Substitutions in a minibinder against Arabidopsis BOLA1

The binder covers a surface made of a helix, the edge of a neighboring strand and a histidine-bearing segment nearby. This surface belongs to the target, the chloroplastic protein BOLA1 of Arabidopsis thaliana. All structures and outcomes described here are computed, not measured.

Target sequence: AMSSVEKTGSDSGAIENRASRMREKLQKELEPVELVIEDVSYQHAGHAGMKGRTDDETHFNVKIVSKGFEGMNLVKRHRLVYHLLREELDTGLHALSIVSKTPSESPSKD

Starting minibinder, 64 residues: MWELRLEWSDGMPQVYANPSKDVIFDTQRMMSRSFREMKRAEGLTMTLRAIIYEDGVVVFTEDN

Predicted starting complex, target first:
């Protein structure tokens, strides 16, 4: 019997890395006009063994510019972001650095 | 390495990390100020404890 030895779909887990799952969730829920997600876990490893591996994605800088933050003070915005990412926080995401703005609060730099 | 831990009496903790001391302390100040304003305006009773660590050692705490 022939088994499927090669799974071309091993990359079919396109939502397997944390950054991609975070991006999908934030895009869906906040429809941001600007979304930057930067994995900065290497800054917190300090030593060999933690470099550049996506499975170690524990620390991120996230910038979100969204009308979904309108009417929300900073506390409410950050609590919302943490709530949206709670599954990641429960499964290995350790810390975030969050910039949350509405479009009017983030004019283009000129 | 700098870390800010926000412990809410009514919610999940929030952890922020950054190599810059200024980023962490700015975040702490903005969150504490925003919380105090919200608490005053809405009459809330929940509390927030902010804890800042330098390389795992507590160097700052603030209760609101």
């Amino acid at each position: 019997a022939m088994s499927s030895v090669e799974k071309t779909g091993s990359d079919s887990g396109a939502i397997e890395n944390r950054a991609s799952r975070m991006r999908e969730k934030l895009q869906k829920e906040l429809e941001p006009v600007e979304l930057v997600i930067e994995d900065v876990s290497y800054q917190h490893a300090g030593h060999a063994g933690m470099k550049g591996r996506t499975d170690d994605e524990t620390h991120f800088n996230v910038k979100i510019v969204s009308k979904g933050f309108e009417g929300m003070n900073l506390v409410k915005r950050h609590r919302l972001v943490y709530h949206l990412l709670r599954e990641e926080l429960d499964t290995g995401l350790h810390a975030l650095s969050i910039v949350s703005k509405t479009p009017s609060e983030s004019p283009s730099k000129d | 390495m700098w870390e800010l831990r926000l412990e809410w009496s009514d919610g999940m903790p929030q952890v922020y990390a950054n190599p810059s001391k200024d980023v962490i302390f700015d975040t702490q100040r903005m969150m504490s100020r925003s919380f105090r304003e919200m608490k005053r305006a809405e009459g809330l009773t929940m509390t927030l404890r902010a804890i800042i660590y330098e390389d795992g050692v507590v160097v700052f705490t603030e209760d609101n």

Each trial modifies the best design so far, called the incumbent, and is compared with it. Substituted positions always belong to the binder.

Trial 1 is E3L/Q14W. E3, in the binder's first strand, hydrogen-bonds to target H94, and Q14, in the second, rests against target Y82. Under these substitutions, predicted affinity goes down. W14 reaches target H78, R79 and Y82, but L3 has no lasting contact, and binder D10 loses its salt bridge to target R79. The lost polar interactions may outweigh the added packing.

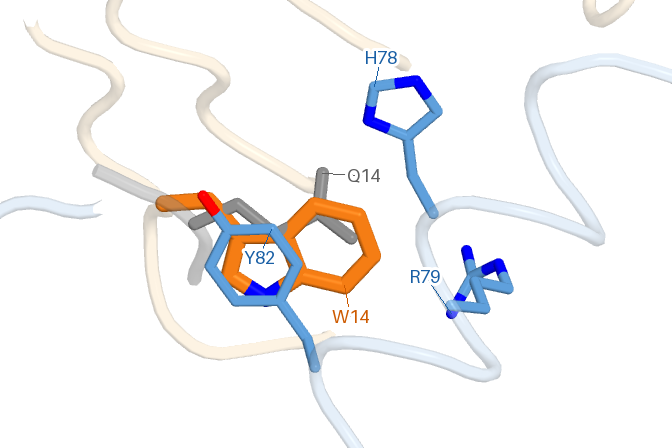
Q14W with target H78, R79 and Y82, showing the old side chain in gray, the new one in orange and target residues in blue. These views use one predicted model apiece and draw its polar contacts as dashes; the discussion ignores those that don't recur across predictions.

Trial 2, D10Y/M31S, replaces the loop aspartate paired with target R79 and a helix methionine lying against target L74, V75 and H78. Per the model, the pair probably impairs recognition of the target severely. No reliable pose emerges, plausibly because a charge pair and a hydrophobic contact are removed together.

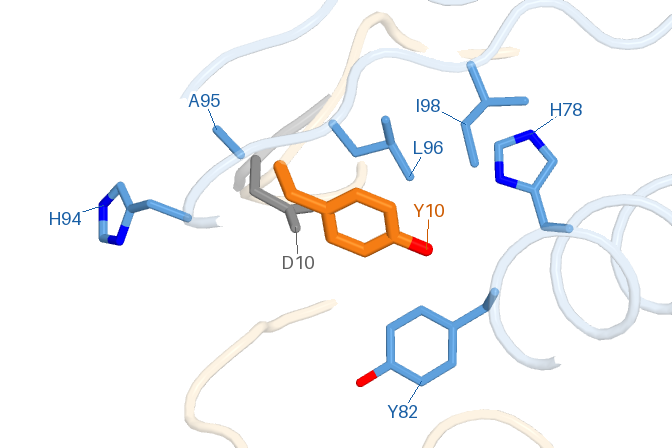
D10Y, with the old binder laid onto the new pose, beside target H78, Y82, H94, A95, L96 and I98.

Trial 3 is V15I/S20D. V15, in the second strand, pairs backbone to backbone with target L96, makes a backbone hydrogen bond to target Y82 and touches target H94 and A95. Loop residue S20 has no stable contact. The predicted affinity conferred by V15I/S20D slightly trails that of the incumbent. I15 keeps target L96 and A95 but trades Y82 and H94 for a backbone bond to S97, suggesting that extra bulk shifts the strand.

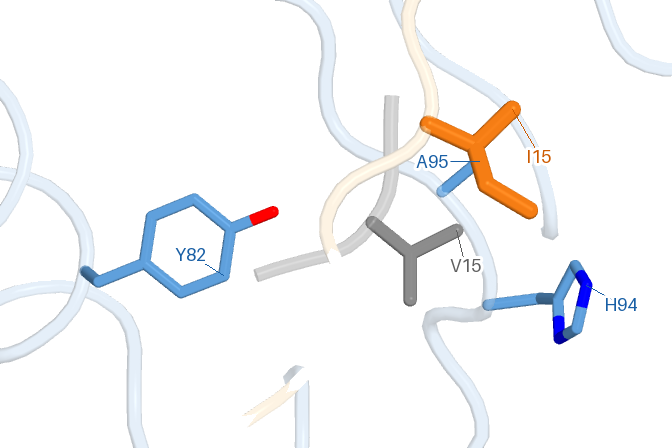
V15I with target Y82, H94 and A95.

Trial 4 is A17S/S34I. Second-strand A17 grazes target H44, H59 and A95 through S97, while S34, in the helix, hydrogen-bonds to the backbone of target L74 and V75. Under this pair, computed affinity falls sharply, and the binder cannot be placed with confidence. Isoleucine lacks the hydroxyl that engages the start of the target helix, a possible cause, although A17S may also contribute.

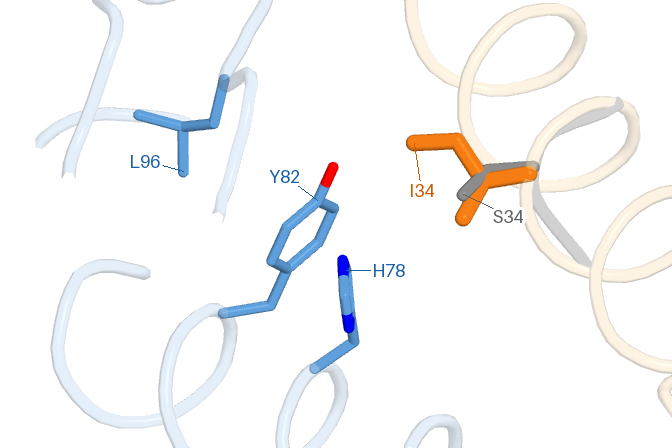
S34I, with the old binder laid onto the new pose, beside target H78, Y82 and L96.

Trial 5 is W8E/M31H. First-strand W8 leans on target V75 and R79, and M31 covers target L74, V75 and H78. Per the model, recognition is probably much impaired. The pose is too uncertain for contacts to be assigned, but two polar replacements would be expected to strip the hydrophobic cover from target V75.

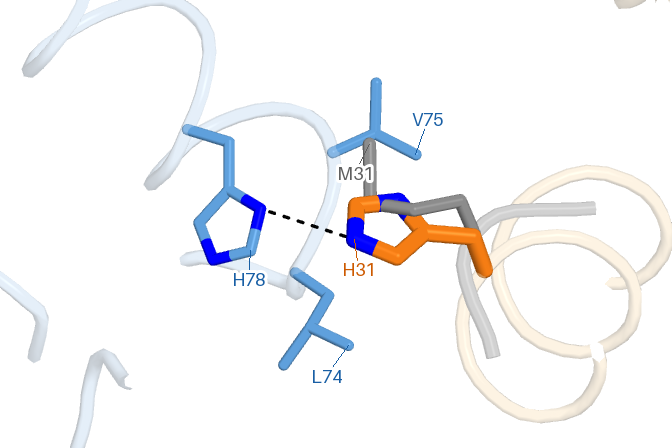
M31H with target L74, V75 and H78.

Trial 6, A17M/E42W, changes the lightly contacting alanine and a helix glutamate that forms a salt bridge with target K76. The modelled affinity trails that of the incumbent. M17 gains packing and a backbone hydrogen bond with target H44, which binder M1 no longer touches, and W42 finds no steady partner. Losing the salt bridge may cost more than the rearrangement returns.

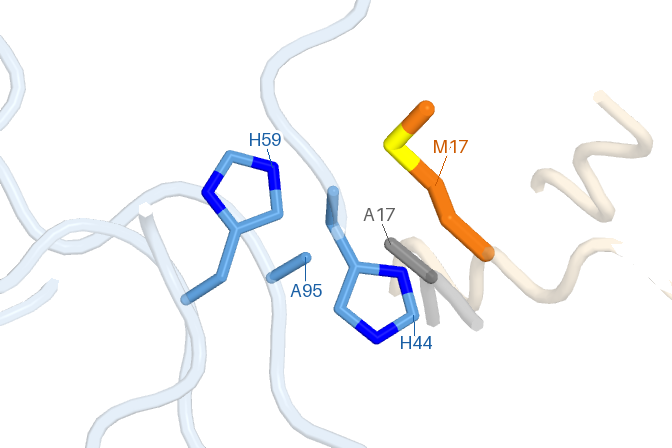
A17M with target H44, H59 and A95.

Trial 7 is W8F/M30Q. W8 contacts target V75 and R79, and M30, in the helix, just brushes target L74. Under these substitutions, predicted affinity goes up greatly, and the variant becomes the incumbent. F8 keeps both contacts, Q30 settles against target L74, and binder S34 adds hydrogen bonds to target N73 and packing with V75. The binder helix may now seat more snugly, though neither substitution can be credited alone.

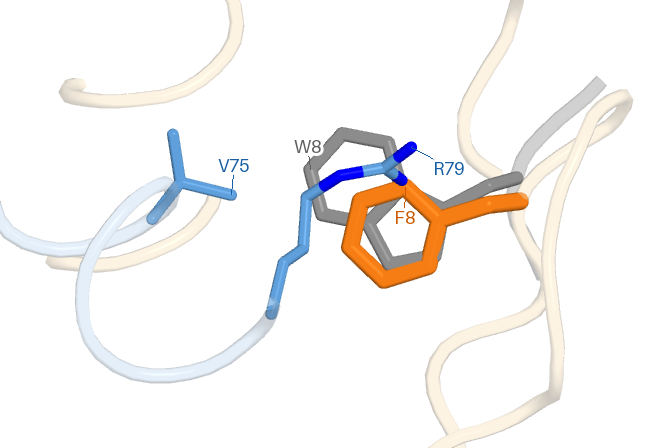
W8F with target V75 and R79.

Trial 8, F8W/P13R, restores tryptophan opposite target V75 and R79 and replaces a second-strand proline that skims target Y82. Per the model, it probably impairs recognition slightly. Both positions keep their partners, while binder M12 moves from target Y82 and R86 to R79 and H83, and binder V15 leaves target H94. The small loss suggests that either aromatic ring can be accommodated at position 8.

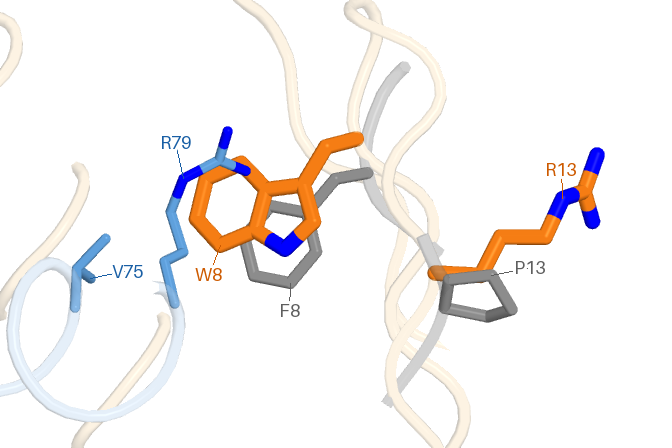
F8W/P13R with target V75 and R79.

Trial 9 is F8E/Q14L. F8 sits against target V75 and R79, and Q14 against target Y82. The expected affinity falls far short of the incumbent's. L14 retains target Y82, and E8 forms a salt bridge with target R79, but packing with V75 and the bridge from binder D10 are lost. Glutamate seems merely to take over an existing charge pair at the price of an aromatic contact.

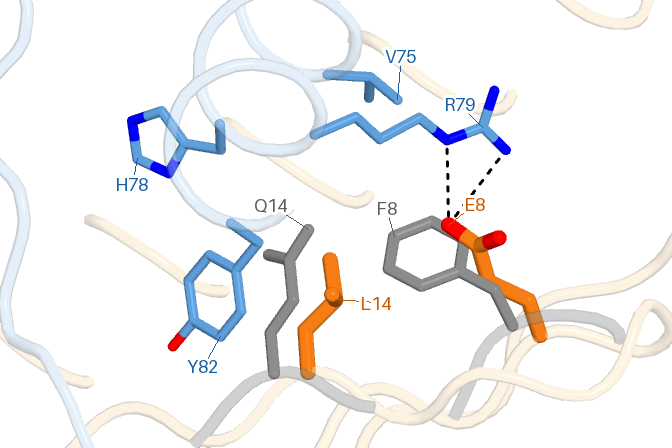
F8E/Q14L with target V75, H78, R79 and Y82.

Trial 10, R33K/R40K, changes two helix arginines that have no persistent target contact. Under this pair, predicted affinity holds steady, and the incumbent stays. Neither lysine engages the target, and conserving charge away from the interface presumably changes little.

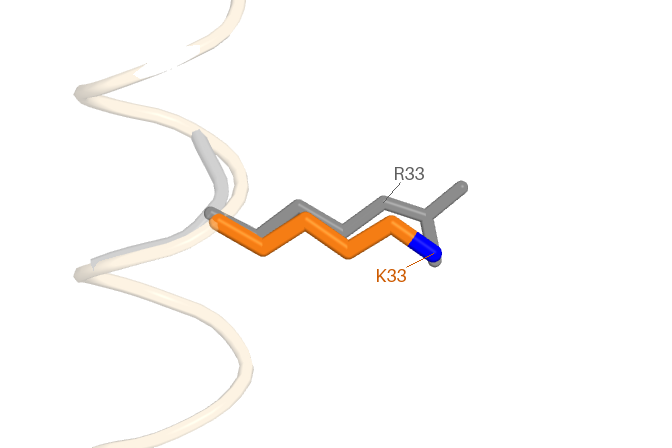
R33K, with no target residue close enough to be drawn.

Trial 11 is V15I/T61V. V15 touches target H94 and A95 alongside its backbone bonds, and T61, in the fourth strand, has no regular contact. Per the model, the pair probably impairs recognition. I15 keeps the backbone bonds to target Y82 and L96 but loses the packing, and the polar links from binder E3 and D10 disappear. Both variants containing I15 lose ground, hinting that valine fits better.

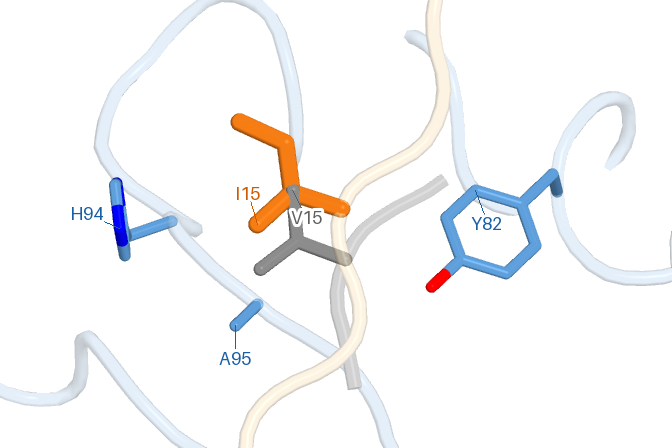
V15I with target Y82, H94 and A95.

Trial 12 is Q14M/R40K. Q14 contacts target Y82, while R40 has no steady partner. The computed affinity slightly exceeds that of the incumbent, and both substitutions are carried forward. M14 spans target H78, R79 and Y82, and K40 stays unengaged. Flexible methionine may cover the same patch as the tryptophan of trial 1 without disturbing binder D10, although neither was tested alone.

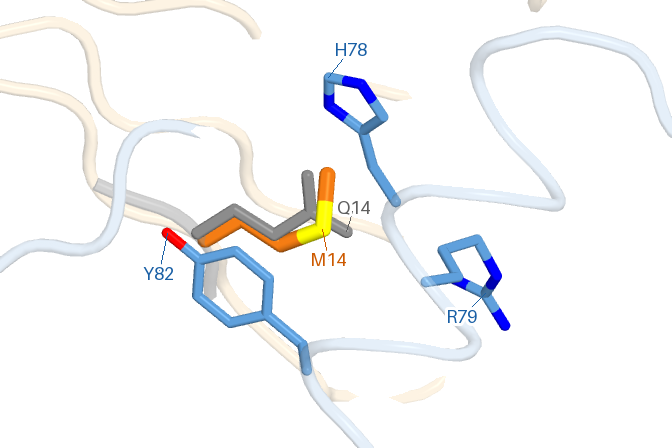
Q14M with target H78, R79 and Y82.

Trial 13 is F35V/E42Q, both in the helix. F35 grazes target V75, and E42 pairs with target K76. Under these substitutions, modelled affinity drops steeply. V35 packs against target V75, but Q42 scarcely reaches K76, and binder S34 loses hydrogen bonds to target N73 and L74. A neutral amide cannot form the salt bridge, which may help to unseat the helix.

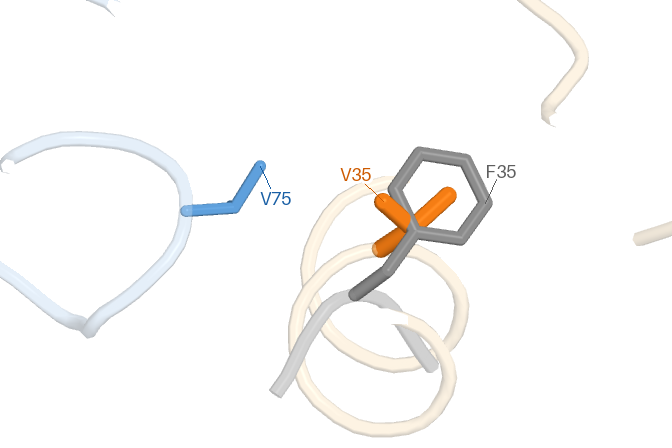
F35V with target V75.

Trial 14 is P13R/P19K. P13 lightly touches target Y82, and loop residue P19 does the same with target Q43. Per the model, the pair probably enhances recognition, and it joins the incumbent. R13 remains marginal and K19 has no stable contact, while binder M12 and M46 gain packing with target R79. The new side chains' own contacts do not explain the gain; removing prolines may let the backbone adjust.

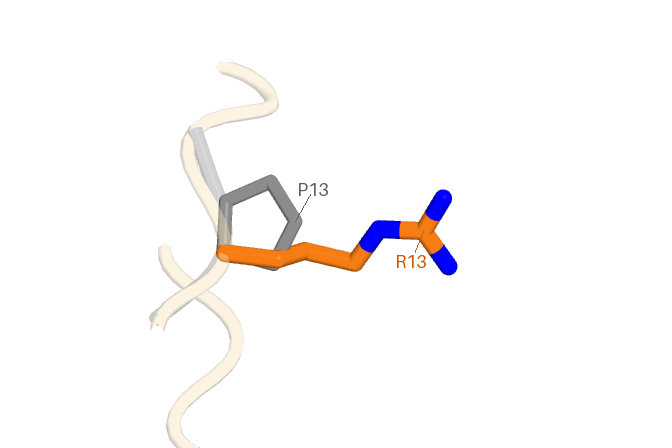
P13R, with no target residue close enough to be drawn.

Trial 15, V15N/M31H, replaces the valine beside target H94 and A95 and the methionine over target L74, V75 and H78. The predicted affinity probably trails that of the incumbent. N15 hydrogen-bonds to the backbone of target H94, and H31 keeps the packing while adding a bond to target H78. Binder A17, however, loses its backbone bond to target S97. The new bonds may not repay the cost of taking polar groups out of water.

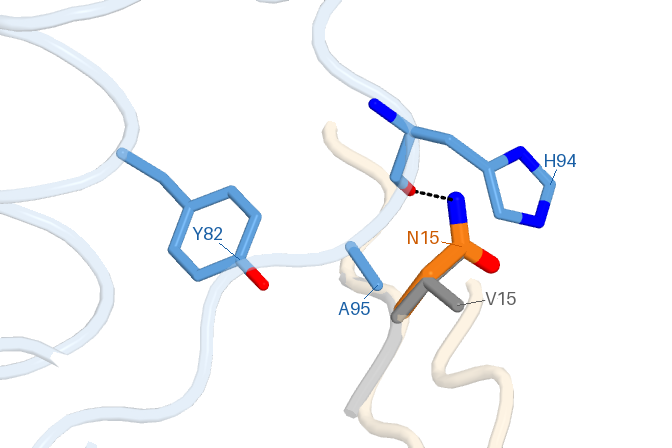
V15N with target Y82, H94 and A95.

Trial 16 is M14L/D55L. M14 lies across target H78, R79 and Y82, and loop residue D55 makes no lasting contact. Under this pair, expected affinity holds steady, and neither substitution is kept. L14 retains target H78 and Y82, while L55 stays unengaged, so leucine appears an adequate nonpolar alternative at position 14.

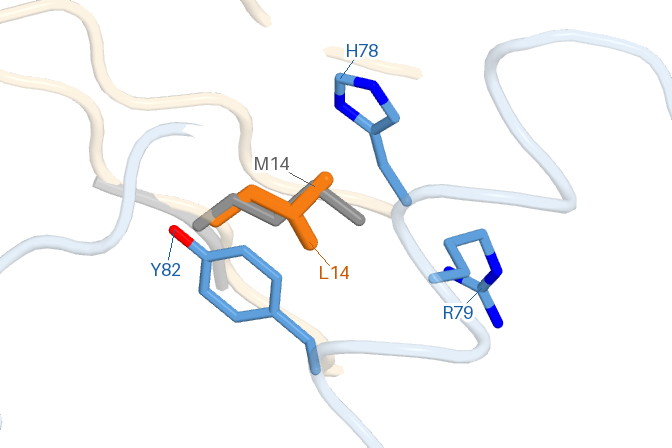
M14L with target H78, R79 and Y82.

Trial 17 is M12Y/Q30L. Second-strand M12 contacts target R79, Y82 and H83, and Q30 now only brushes target L74. Per the model, recognition is probably impaired. Y12 hydrogen-bonds to target H83 and keeps R79 but leaves Y82, while L30 remains peripheral. Binder A17 and S34 lose hydrogen bonds, perhaps because a rigid ring displaces the binder.

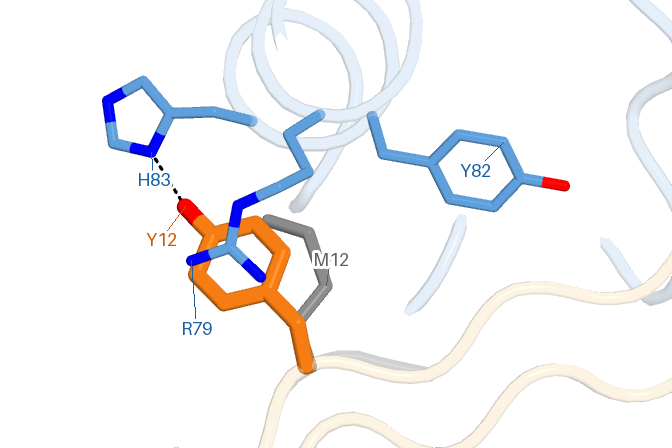
M12Y with target R79, Y82 and H83.

Trial 18, F35I/E42D, alters the light contact with target V75 and the salt bridge to target K76. The computed affinity trails that of the incumbent. I35 packs against target V75, but D42 hardly meets K76. Aspartate keeps the charge yet seems too short for the bridge, although the loss of F35 may also matter.

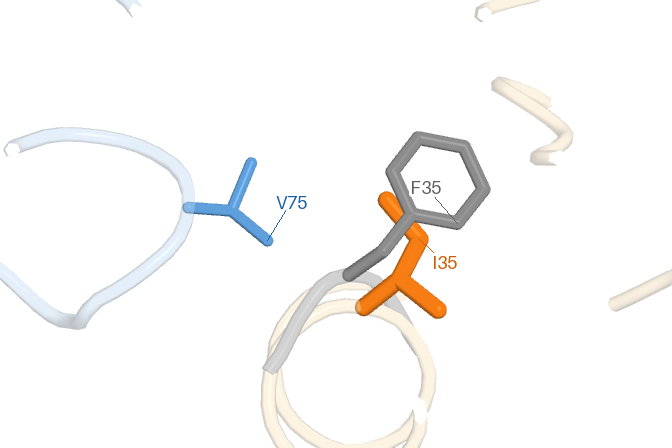
F35I with target V75.

The best design overall is that of trial 14. It carries W8F/P13R/Q14M/P19K/M30Q/R40K, has a confidently modelled interface and is predicted to bind far better than the starting design.

Final sequence: MWELRLEFSDGMRMVYANKSKDVIFDTQRQMSRSFREMKKAEGLTMTLRAIIYEDGVVVFTEDN

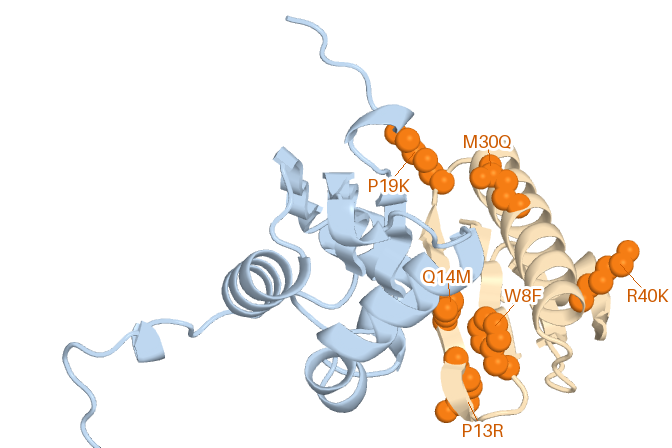
The final complex, with the target in pale blue, the binder in pale orange and side chains that differ from the start as orange spheres.

For this target, the predictions favor nonpolar cover over its helix from L74 to H83. In the binder, that means an aromatic residue at position 8, methionine at 12 and 31, and methionine or leucine at 14, supported by the unvaried Y16 and M38. Along the target's strand edge, they favor compact V15 and A17, whose backbones bond to target L96 and S97. Polar anchors surround this core: binder S34 caps the target helix at N73 to V75, while binder E3, D10 and E42 meet target H94, R79 and K76, respectively. Replacing the prolines at 13 and 19 together is also favored.

Because the substitutions come in pairs, these individual preferences are inferences. Within that limit, the predictions argue against removing the polar anchors, shortening E42, placing glutamate at 8 or polar residues at 31, enlarging V15 or making it polar, and exchanging F35 for a branched aliphatic residue. They tend not to reward a new local contact when established interactions are lost elsewhere.